A phenylalanine sits at the start of a helix in this target, a bacterial DUF6471 domain-containing protein. Its ring and the nearby leucines form an oily patch, with charged side chains around the rim.

The target: MKTKARQFIKSELAKQDINYVKLSKLMIDKGYNENPDTIRTKIHRGSFSFAFLLEVCDSLNINIVCLEKL

The starting binder, a helical miniprotein of 90 residues: SLLEELEKKIKKSSKSKGYKYLFKLVFKSLAILLFMYEDASDEEIDEMADDAEDFYIKRLKKKGKEDLIPELKEIVKEAKNIIKEMKKEA

This is the structural model for those sequences.
């Protein structure tokens, strides 16, 4: 279980006032096919890949993983 | 910090703008790895590096920048080695 990564995602969602429905929409807008139920399960169980973490970061426009300038 | 020094080094290099930008993105992923997965084994680092490579390849294809994929693979290989060396010295 990736405890630090899970807590990081939860913290960023809380900081930006984003729930899983809104996160799903942001991810779909970026081309990542994720529905709210799948997002909730991955985050609650900590069963997500590093790629999923990068996709979430990109969707939230976190400076660590921003591809907009490519 | 080490990440800031590596970014400064790549800014001074003769590499293309596309390469330099991609290097910065991969290096920011490295920061995530170092801070959030500090107990990762060499095998887990390899797996996560493969995940990151696939993530960036998919994004490059969507942006029509497939010509950068060989450079991405070189950068991921270098970053993976840097991560493994830094964990041995910690």
């Amino acid at each position: 279980m990736k405890t630090k990564a899970r807590q990081f995602i939860k913290s960023e969602l809380a900081k930006q006032d984003i729930n899983y429905v809104k996160l799903s929409k942001l991810m779909i807008d970026k081309g990542y096919n994720e529905n709210p139920d799948t997002i909730r399960t991955k985050i609650h169980r900590g069963s997500f890949s590093f790629a999923f973490l990068l996709e979430v970061c990109d969707s939230l426009n976190i400076n660590i993983v921003c591809l907009e300038k490519l | 910090s080490l990440l800031e020094e590596l970014e400064k080094k790549i800014k001074k290099s003769s590499k293309s703008k596309g390469y330099k930008y991609l290097f910065k993105l991969v290096f920011k992923s490295l920061a995530i790895l170092l801070f959030m997965y500090e107990d990762a084994s060499d095998e887990e680092i390899d797996e996560m590096a493969d995940d990151a490579e696939d993530f960036y390849i998919k994004r490059l294809k969507k942006k029509g920048k497939e010509d950068l994929i060989p450079e991405l693979k070189e950068i991921v290989k270098e970053a993976k080695n840097i991560i493994k060396e830094m964990k041995k010295e910690a």

Every structure and change in binding described here is computed, and none is measured in a lab. Each candidate carries replacements made in the parent, the best design so far.

The first candidate combines Ser29Gly and Ala52Arg. Ser29, in the binder's second helix, only grazes the oily patch, while Ala52, in the third, rests against target Phe50. The pair is predicted to compromise affinity severely, and the parent stays. No reliable bound arrangement emerges. Arginine may be too large and charged for the space beside the ring, and glycine may also loosen its helix.

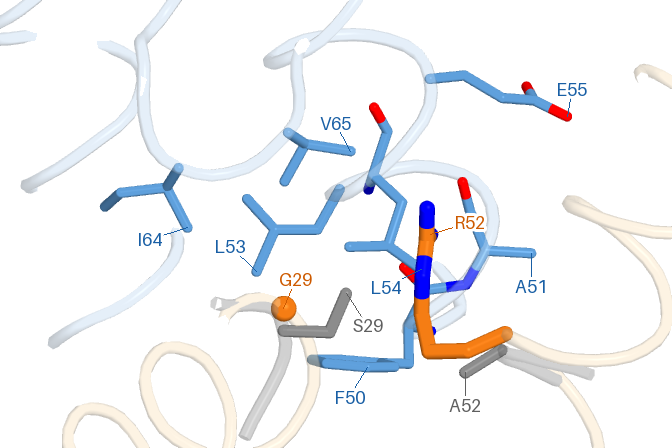
Ala52Arg and Ser29Gly are laid onto the parent's pose near target Phe50, Leu54 and Ile64, with old side chains gray, new ones orange and target residues blue. Throughout, dashed lines are the polar contacts of just the one model drawn; the text goes by what most predictions agree on, which may be fewer bonds.

Next come Leu25Met, Lys28Ala, Ser29Ala and Asp51Gln. Leu25 touches target Cys66, Leu67 and Leu70, Lys28 meets target Ile64, Ser29 skims the patch, and Asp51 lies against target Phe50. If these replacements were made, binding would probably be about the same, so they are not kept. Gln51 hydrogen-bonds to the backbone of target Phe50 and Ala51, Ala28 adds target Val65, and Met25 loses target Cys66. Gains and losses may cancel.

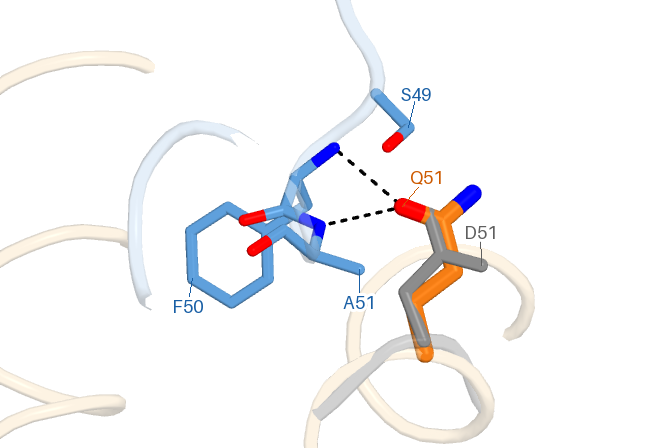
Asp51Gln is shown beside target Ser49, Phe50 and Ala51.

Leu25Val and Tyr56Arg change two binder residues that both lean on target Leu67. Basically, they push predicted binding downward, and both are dropped. The candidate finds no convincing pose. Valine is shorter and less suited to a helix, and arginine brings charge to a greasy contact, so either could be responsible.

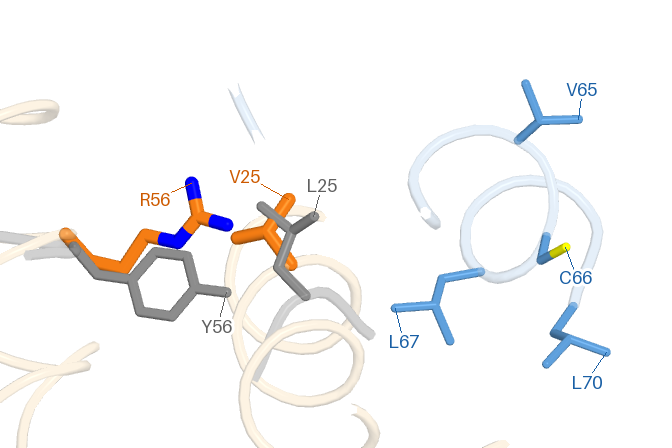
Leu25Val and Tyr56Arg appear with target Val65, Cys66, Leu67 and Leu70.

Ala52Ser alters the binder's small contact with target Phe50, while Phe55Ser replaces a ring lying against target Tyr32, Leu54, Glu55 and Leu67. Benchmarked against the parent, this candidate ranks far lower for predicted binding and is discarded. Its placement is uncertain, but two polar serines probably cover this surface poorly.

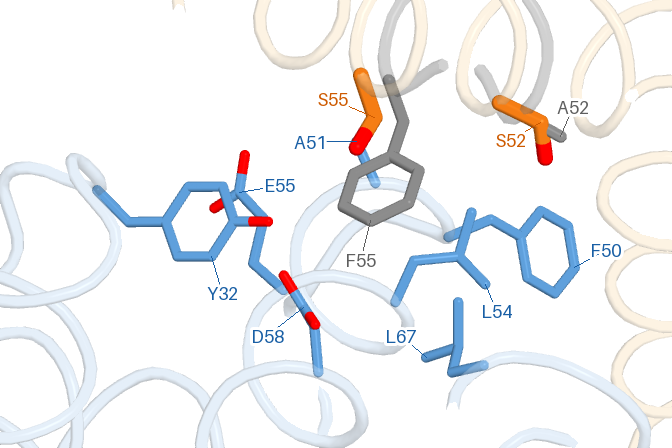
Phe55Ser and Ala52Ser are drawn near target Tyr32, Phe50, Leu54 and Glu55.

Phe55His swaps that same binder ring, and Glu38Ala replaces a loop residue that forms a salt bridge with target Lys4. Together they are expected to compromise affinity, leaving the parent in place. No dependable pose results. Alanine cannot pair with a charge and histidine is more polar than phenylalanine, so both may contribute.

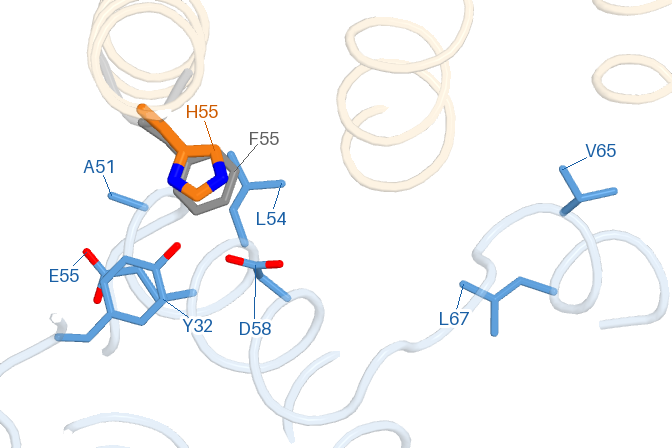
Phe55His is shown among target Tyr32, Leu54, Glu55 and Leu67.

Asp51Met and Arg59Phe both fall in the binder's third helix, where Asp51 touches target Phe50 and Arg59 touches target Tyr32 and Leu67. If they were made, binding would probably be badly compromised, so neither is kept. The complex cannot be placed with confidence. Perhaps this edge, near target Glu55 and Asp58, suits polar partners better than oily ones.

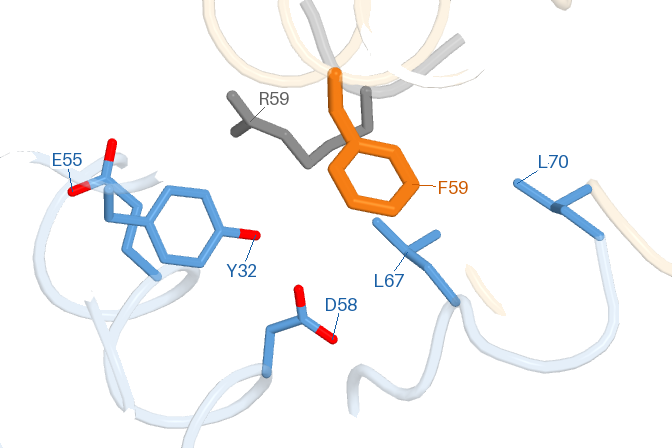
Arg59Phe is laid onto the parent's pose near target Tyr32, Glu55, Asp58 and Leu67.

Met36Leu comes alone, at the end of the binder's second helix, where methionine meets target Lys4, Ala5 and Phe8. Basically, it pushes predicted binding upward, and this candidate becomes the parent. Leucine keeps those partners and adds target Leu67 and Leu70. Its branched, less flexible side chain likely fits more snugly between them.

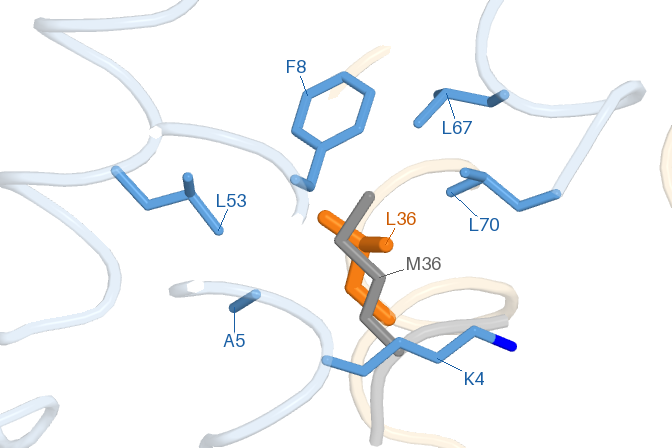
Met36Leu appears with target Lys4, Ala5, Phe8, Leu67 and Leu70.

Glu38Met changes only the binder's salt-bridge partner for target Lys4. Against the parent, it ranks far lower for predicted binding and is set aside. There is no trustworthy pose to inspect, but methionine offers similar length without the charge, which suggests that the charge matters here.

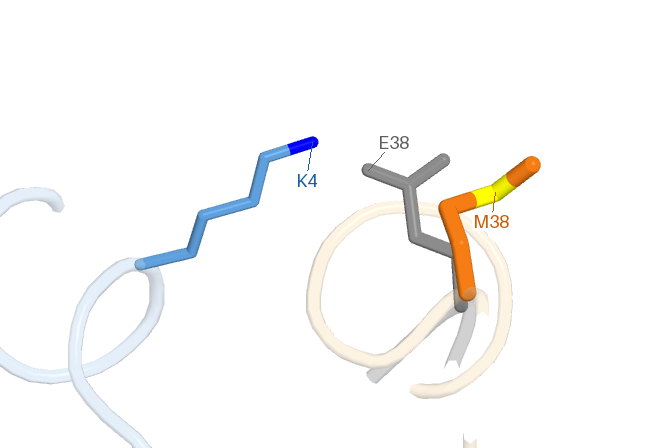
Glu38Met is shown beside target Lys4.

Asp50Arg and Asp51Gln are neighbours on the binder. Asp50 has no lasting target contact, while Asp51 now touches target Phe50 and Ala51 and hydrogen-bonds to the former's backbone. The pair boosts predicted affinity, and both are carried forward. Gln51 bonds to the backbone of both target residues, and binder Ser29 gains a hydrogen bond to the backbone of target Ile64. The longer amide plausibly helps, but it brought no net gain in different company earlier, and Arg50 could act indirectly despite making no stable contact.

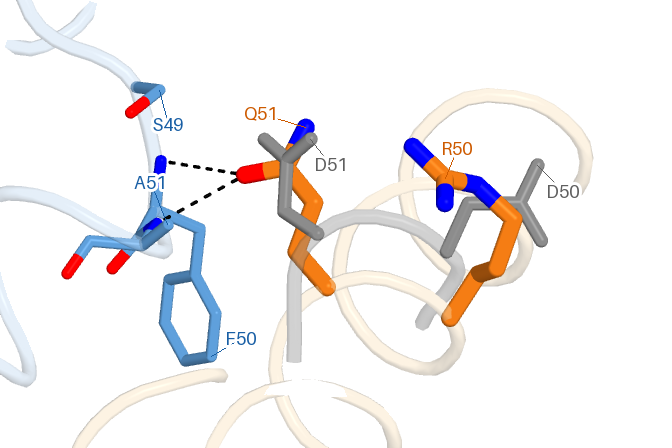
Asp51Gln and Asp50Arg are drawn with target Ser49, Phe50 and Ala51.

Gln51Trp replaces that backbone-bonding amide, and Phe55Thr replaces the ring now resting on target Tyr32, Leu54, Glu55 and Asp58. With both made, binding would probably suffer, so the parent stands. The binder shifts: Trp51 lands on target Leu54 and Ile64, and Thr55 only brushes target Asn63 and Leu67. The lost hydrogen bonds and ring may have held the third helix in position.

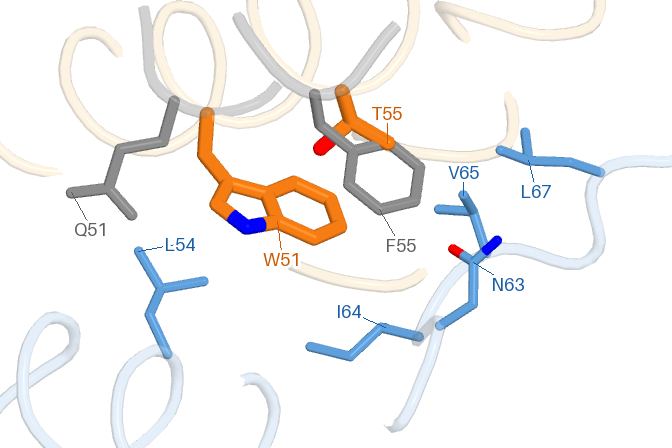
Gln51Trp and Phe55Thr appear near target Leu54, Asn63, Ile64 and Leu67, with the parent laid onto the new pose.

Leu33Glu and Tyr37Phe change two binder residues that touch target Phe50, with Tyr37 also reaching target Ala5 and Leu53. In short, they push predicted binding sharply downward and are dropped. Yet Glu33 contacts target Phe50 and Leu54, and Phe37 adds target Lys2 and Phe48. Contacts alone do not explain the loss. Burying a negative charge in the oily patch is a likely cost, though the missing hydroxyl could matter too.

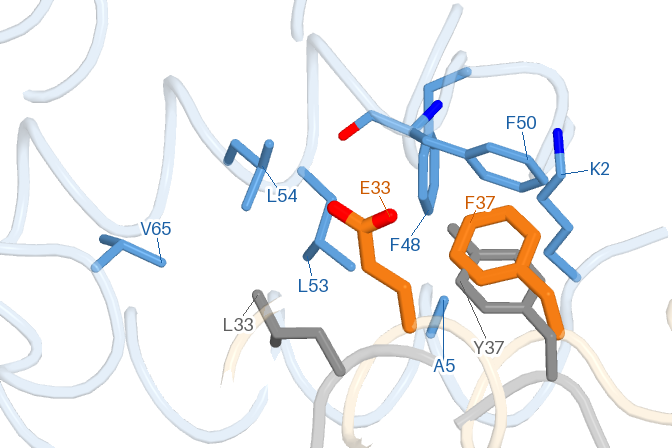
Tyr37Phe and Leu33Glu are shown with target Ala5, Phe48, Phe50, Leu53 and Leu54.

Glu7Arg, Lys28Ser, Ile32Leu and Leu33Ile arrive together. In the parent, Glu7 and Lys28 make no consistent contact, Ile32 meets target Ile64, and Leu33 meets target Phe50. Benchmarked against that parent, the candidate ranks higher for predicted binding and takes its place. Ser28 touches target Ile64 and Val65, Leu32 and Ile33 keep the old partners, and Arg7 stays off the interface. A subtly better fit is plausible, but no single replacement can claim the credit.

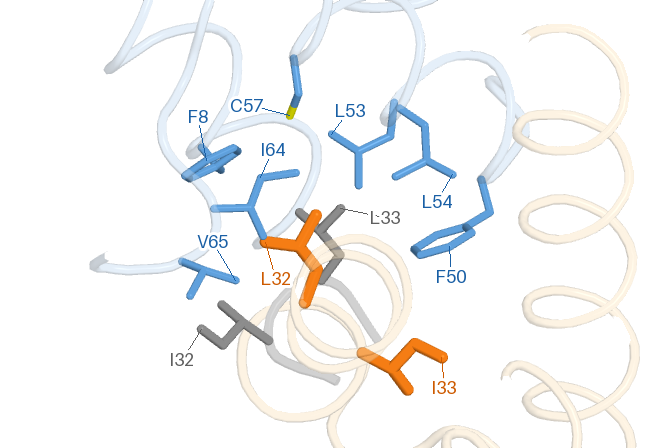
Ile32Leu and Leu33Ile appear near target Phe50, Leu53, Leu54 and Ile64.

Met48Tyr changes a residue in the binder's third helix that lies against target Phe50. The replacement is predicted to leave affinity about where it was, and it is not adopted. Tyrosine touches the same ring, so either side chain seems able to cover it.

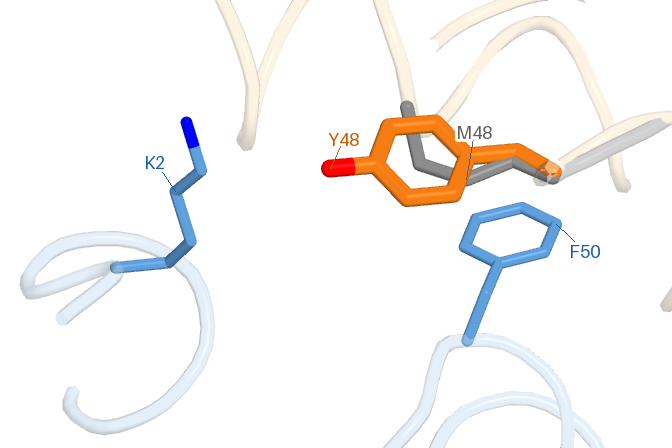
Met48Tyr is drawn beside target Lys2 and Phe50.

Ser29Arg replaces a binder residue that skims target Phe50, Leu54 and Ile64, and Ile33Met one that rests on target Phe50. If both were made, binding would probably be much weaker, so the parent remains. The binder moves, with Arg29 touching target Leu54 and hydrogen-bonding to the backbone of target Ile62, and Met33 adding target Leu53. Making room for a bulky, charged arginine may cost more than these contacts repay.

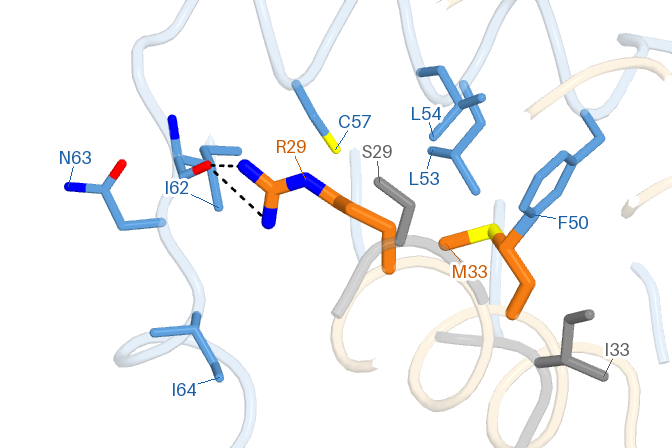
Ser29Arg and Ile33Met are shown with target Phe50, Leu53, Leu54 and Ile62.

Phe27Thr and Phe35Ile remove two rings from the binder's second helix. Phe27 has no regular target partner, and Phe35 only brushes target Lys4. Basically, the pair pushes predicted binding upward, and both join the parent. Thr27 stays clear, while Ile35 lightly touches target Lys4, Leu67 and Leu70. Elsewhere, binder Leu3 gains target Glu68 and binder Leu32 gains target Phe50, though binder Lys62 loses a hydrogen bond to the backbone of target Lys30. The benefit may be indirect, through how the helices settle.

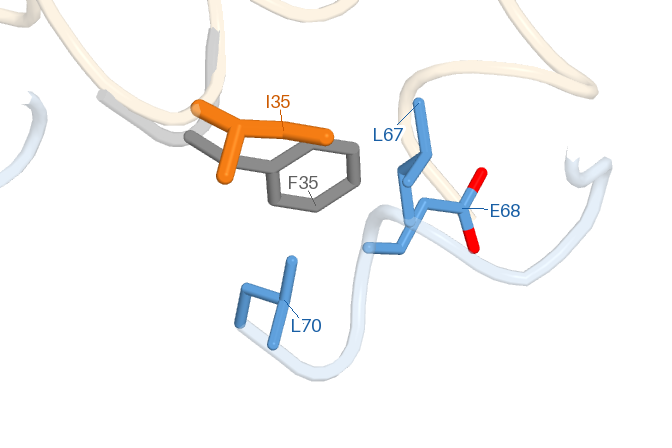
Phe35Ile appears near target Leu67, Glu68 and Leu70.

Glu4Arg and Lys73Ile sit in the binder's first and fourth helices. Glu4 grazes target Glu68, and Lys73 has no persistent contact. Compared with the parent, the candidate ranks about equally for predicted binding and is not kept. Neither new side chain holds on to the target, which probably explains the indifference, although binder Leu25 picks up target Ile64.

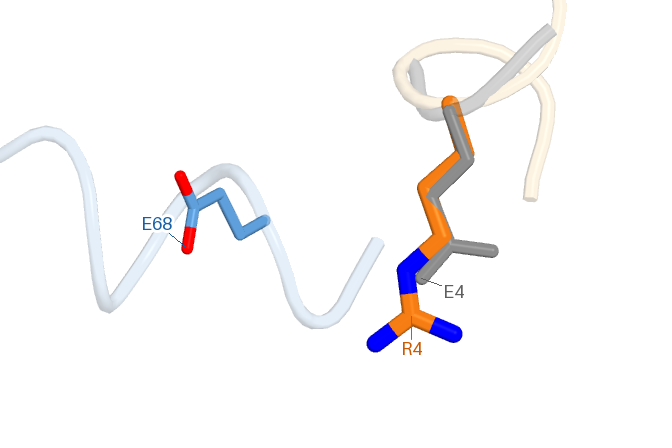
Glu4Arg is shown with target Glu68.

The best design overall carries Glu7Arg, Phe27Thr, Lys28Ser, Ile32Leu, Leu33Ile, Phe35Ile, Met36Leu, Asp50Arg and Asp51Gln. It ranks far above the start for predicted binding, and its interface is modelled with confidence.

Its sequence: SLLEELRKKIKKSSKSKGYKYLFKLVTSSLALILILYEDASDEEIDEMARQAEDFYIKRLKKKGKEDLIPELKEIVKEAKNIIKEMKKEA

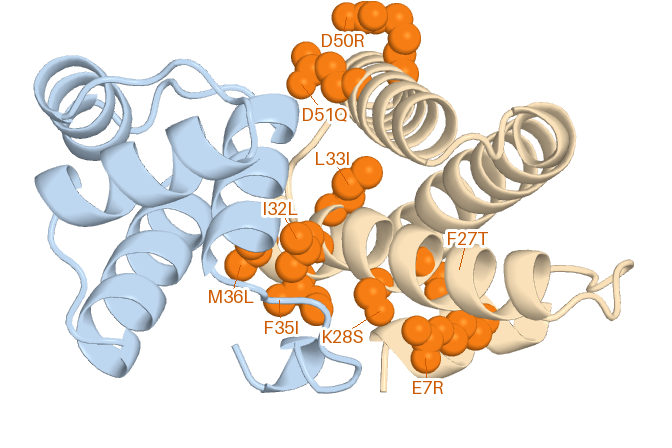
The whole final complex shows the target in pale blue and the binder in pale orange, with side chains that differ from the start as orange spheres.

The predictions favor a binder that surrounds target Phe50 with nonpolar surface, here from Leu32, Ile33, Tyr37, Met48 and the small Ala52, with tyrosine tolerated at position 48. They prefer leucine to methionine at binder position 36, against target Lys4, Ala5 and Phe8, and glutamate to methionine at 38, paired with target Lys4. Those two preferences are the clearest, because single replacements isolate them.

Along the binder's third helix, the favored arrangement has Gln51 hydrogen-bonding to the backbone of target Phe50 and Ala51, Phe55 covering target Tyr32 and Leu54, and Arg59 forming a salt bridge with target Asp58. The warnings come mostly from combined replacements and are less certain: avoid charged side chains at binder positions 29, 33 and 52, smaller polar ones at 55, and oily ones at 51 and 59. Overall, the predictions favor a closely fitted greasy centre with matched polar partners at its rim.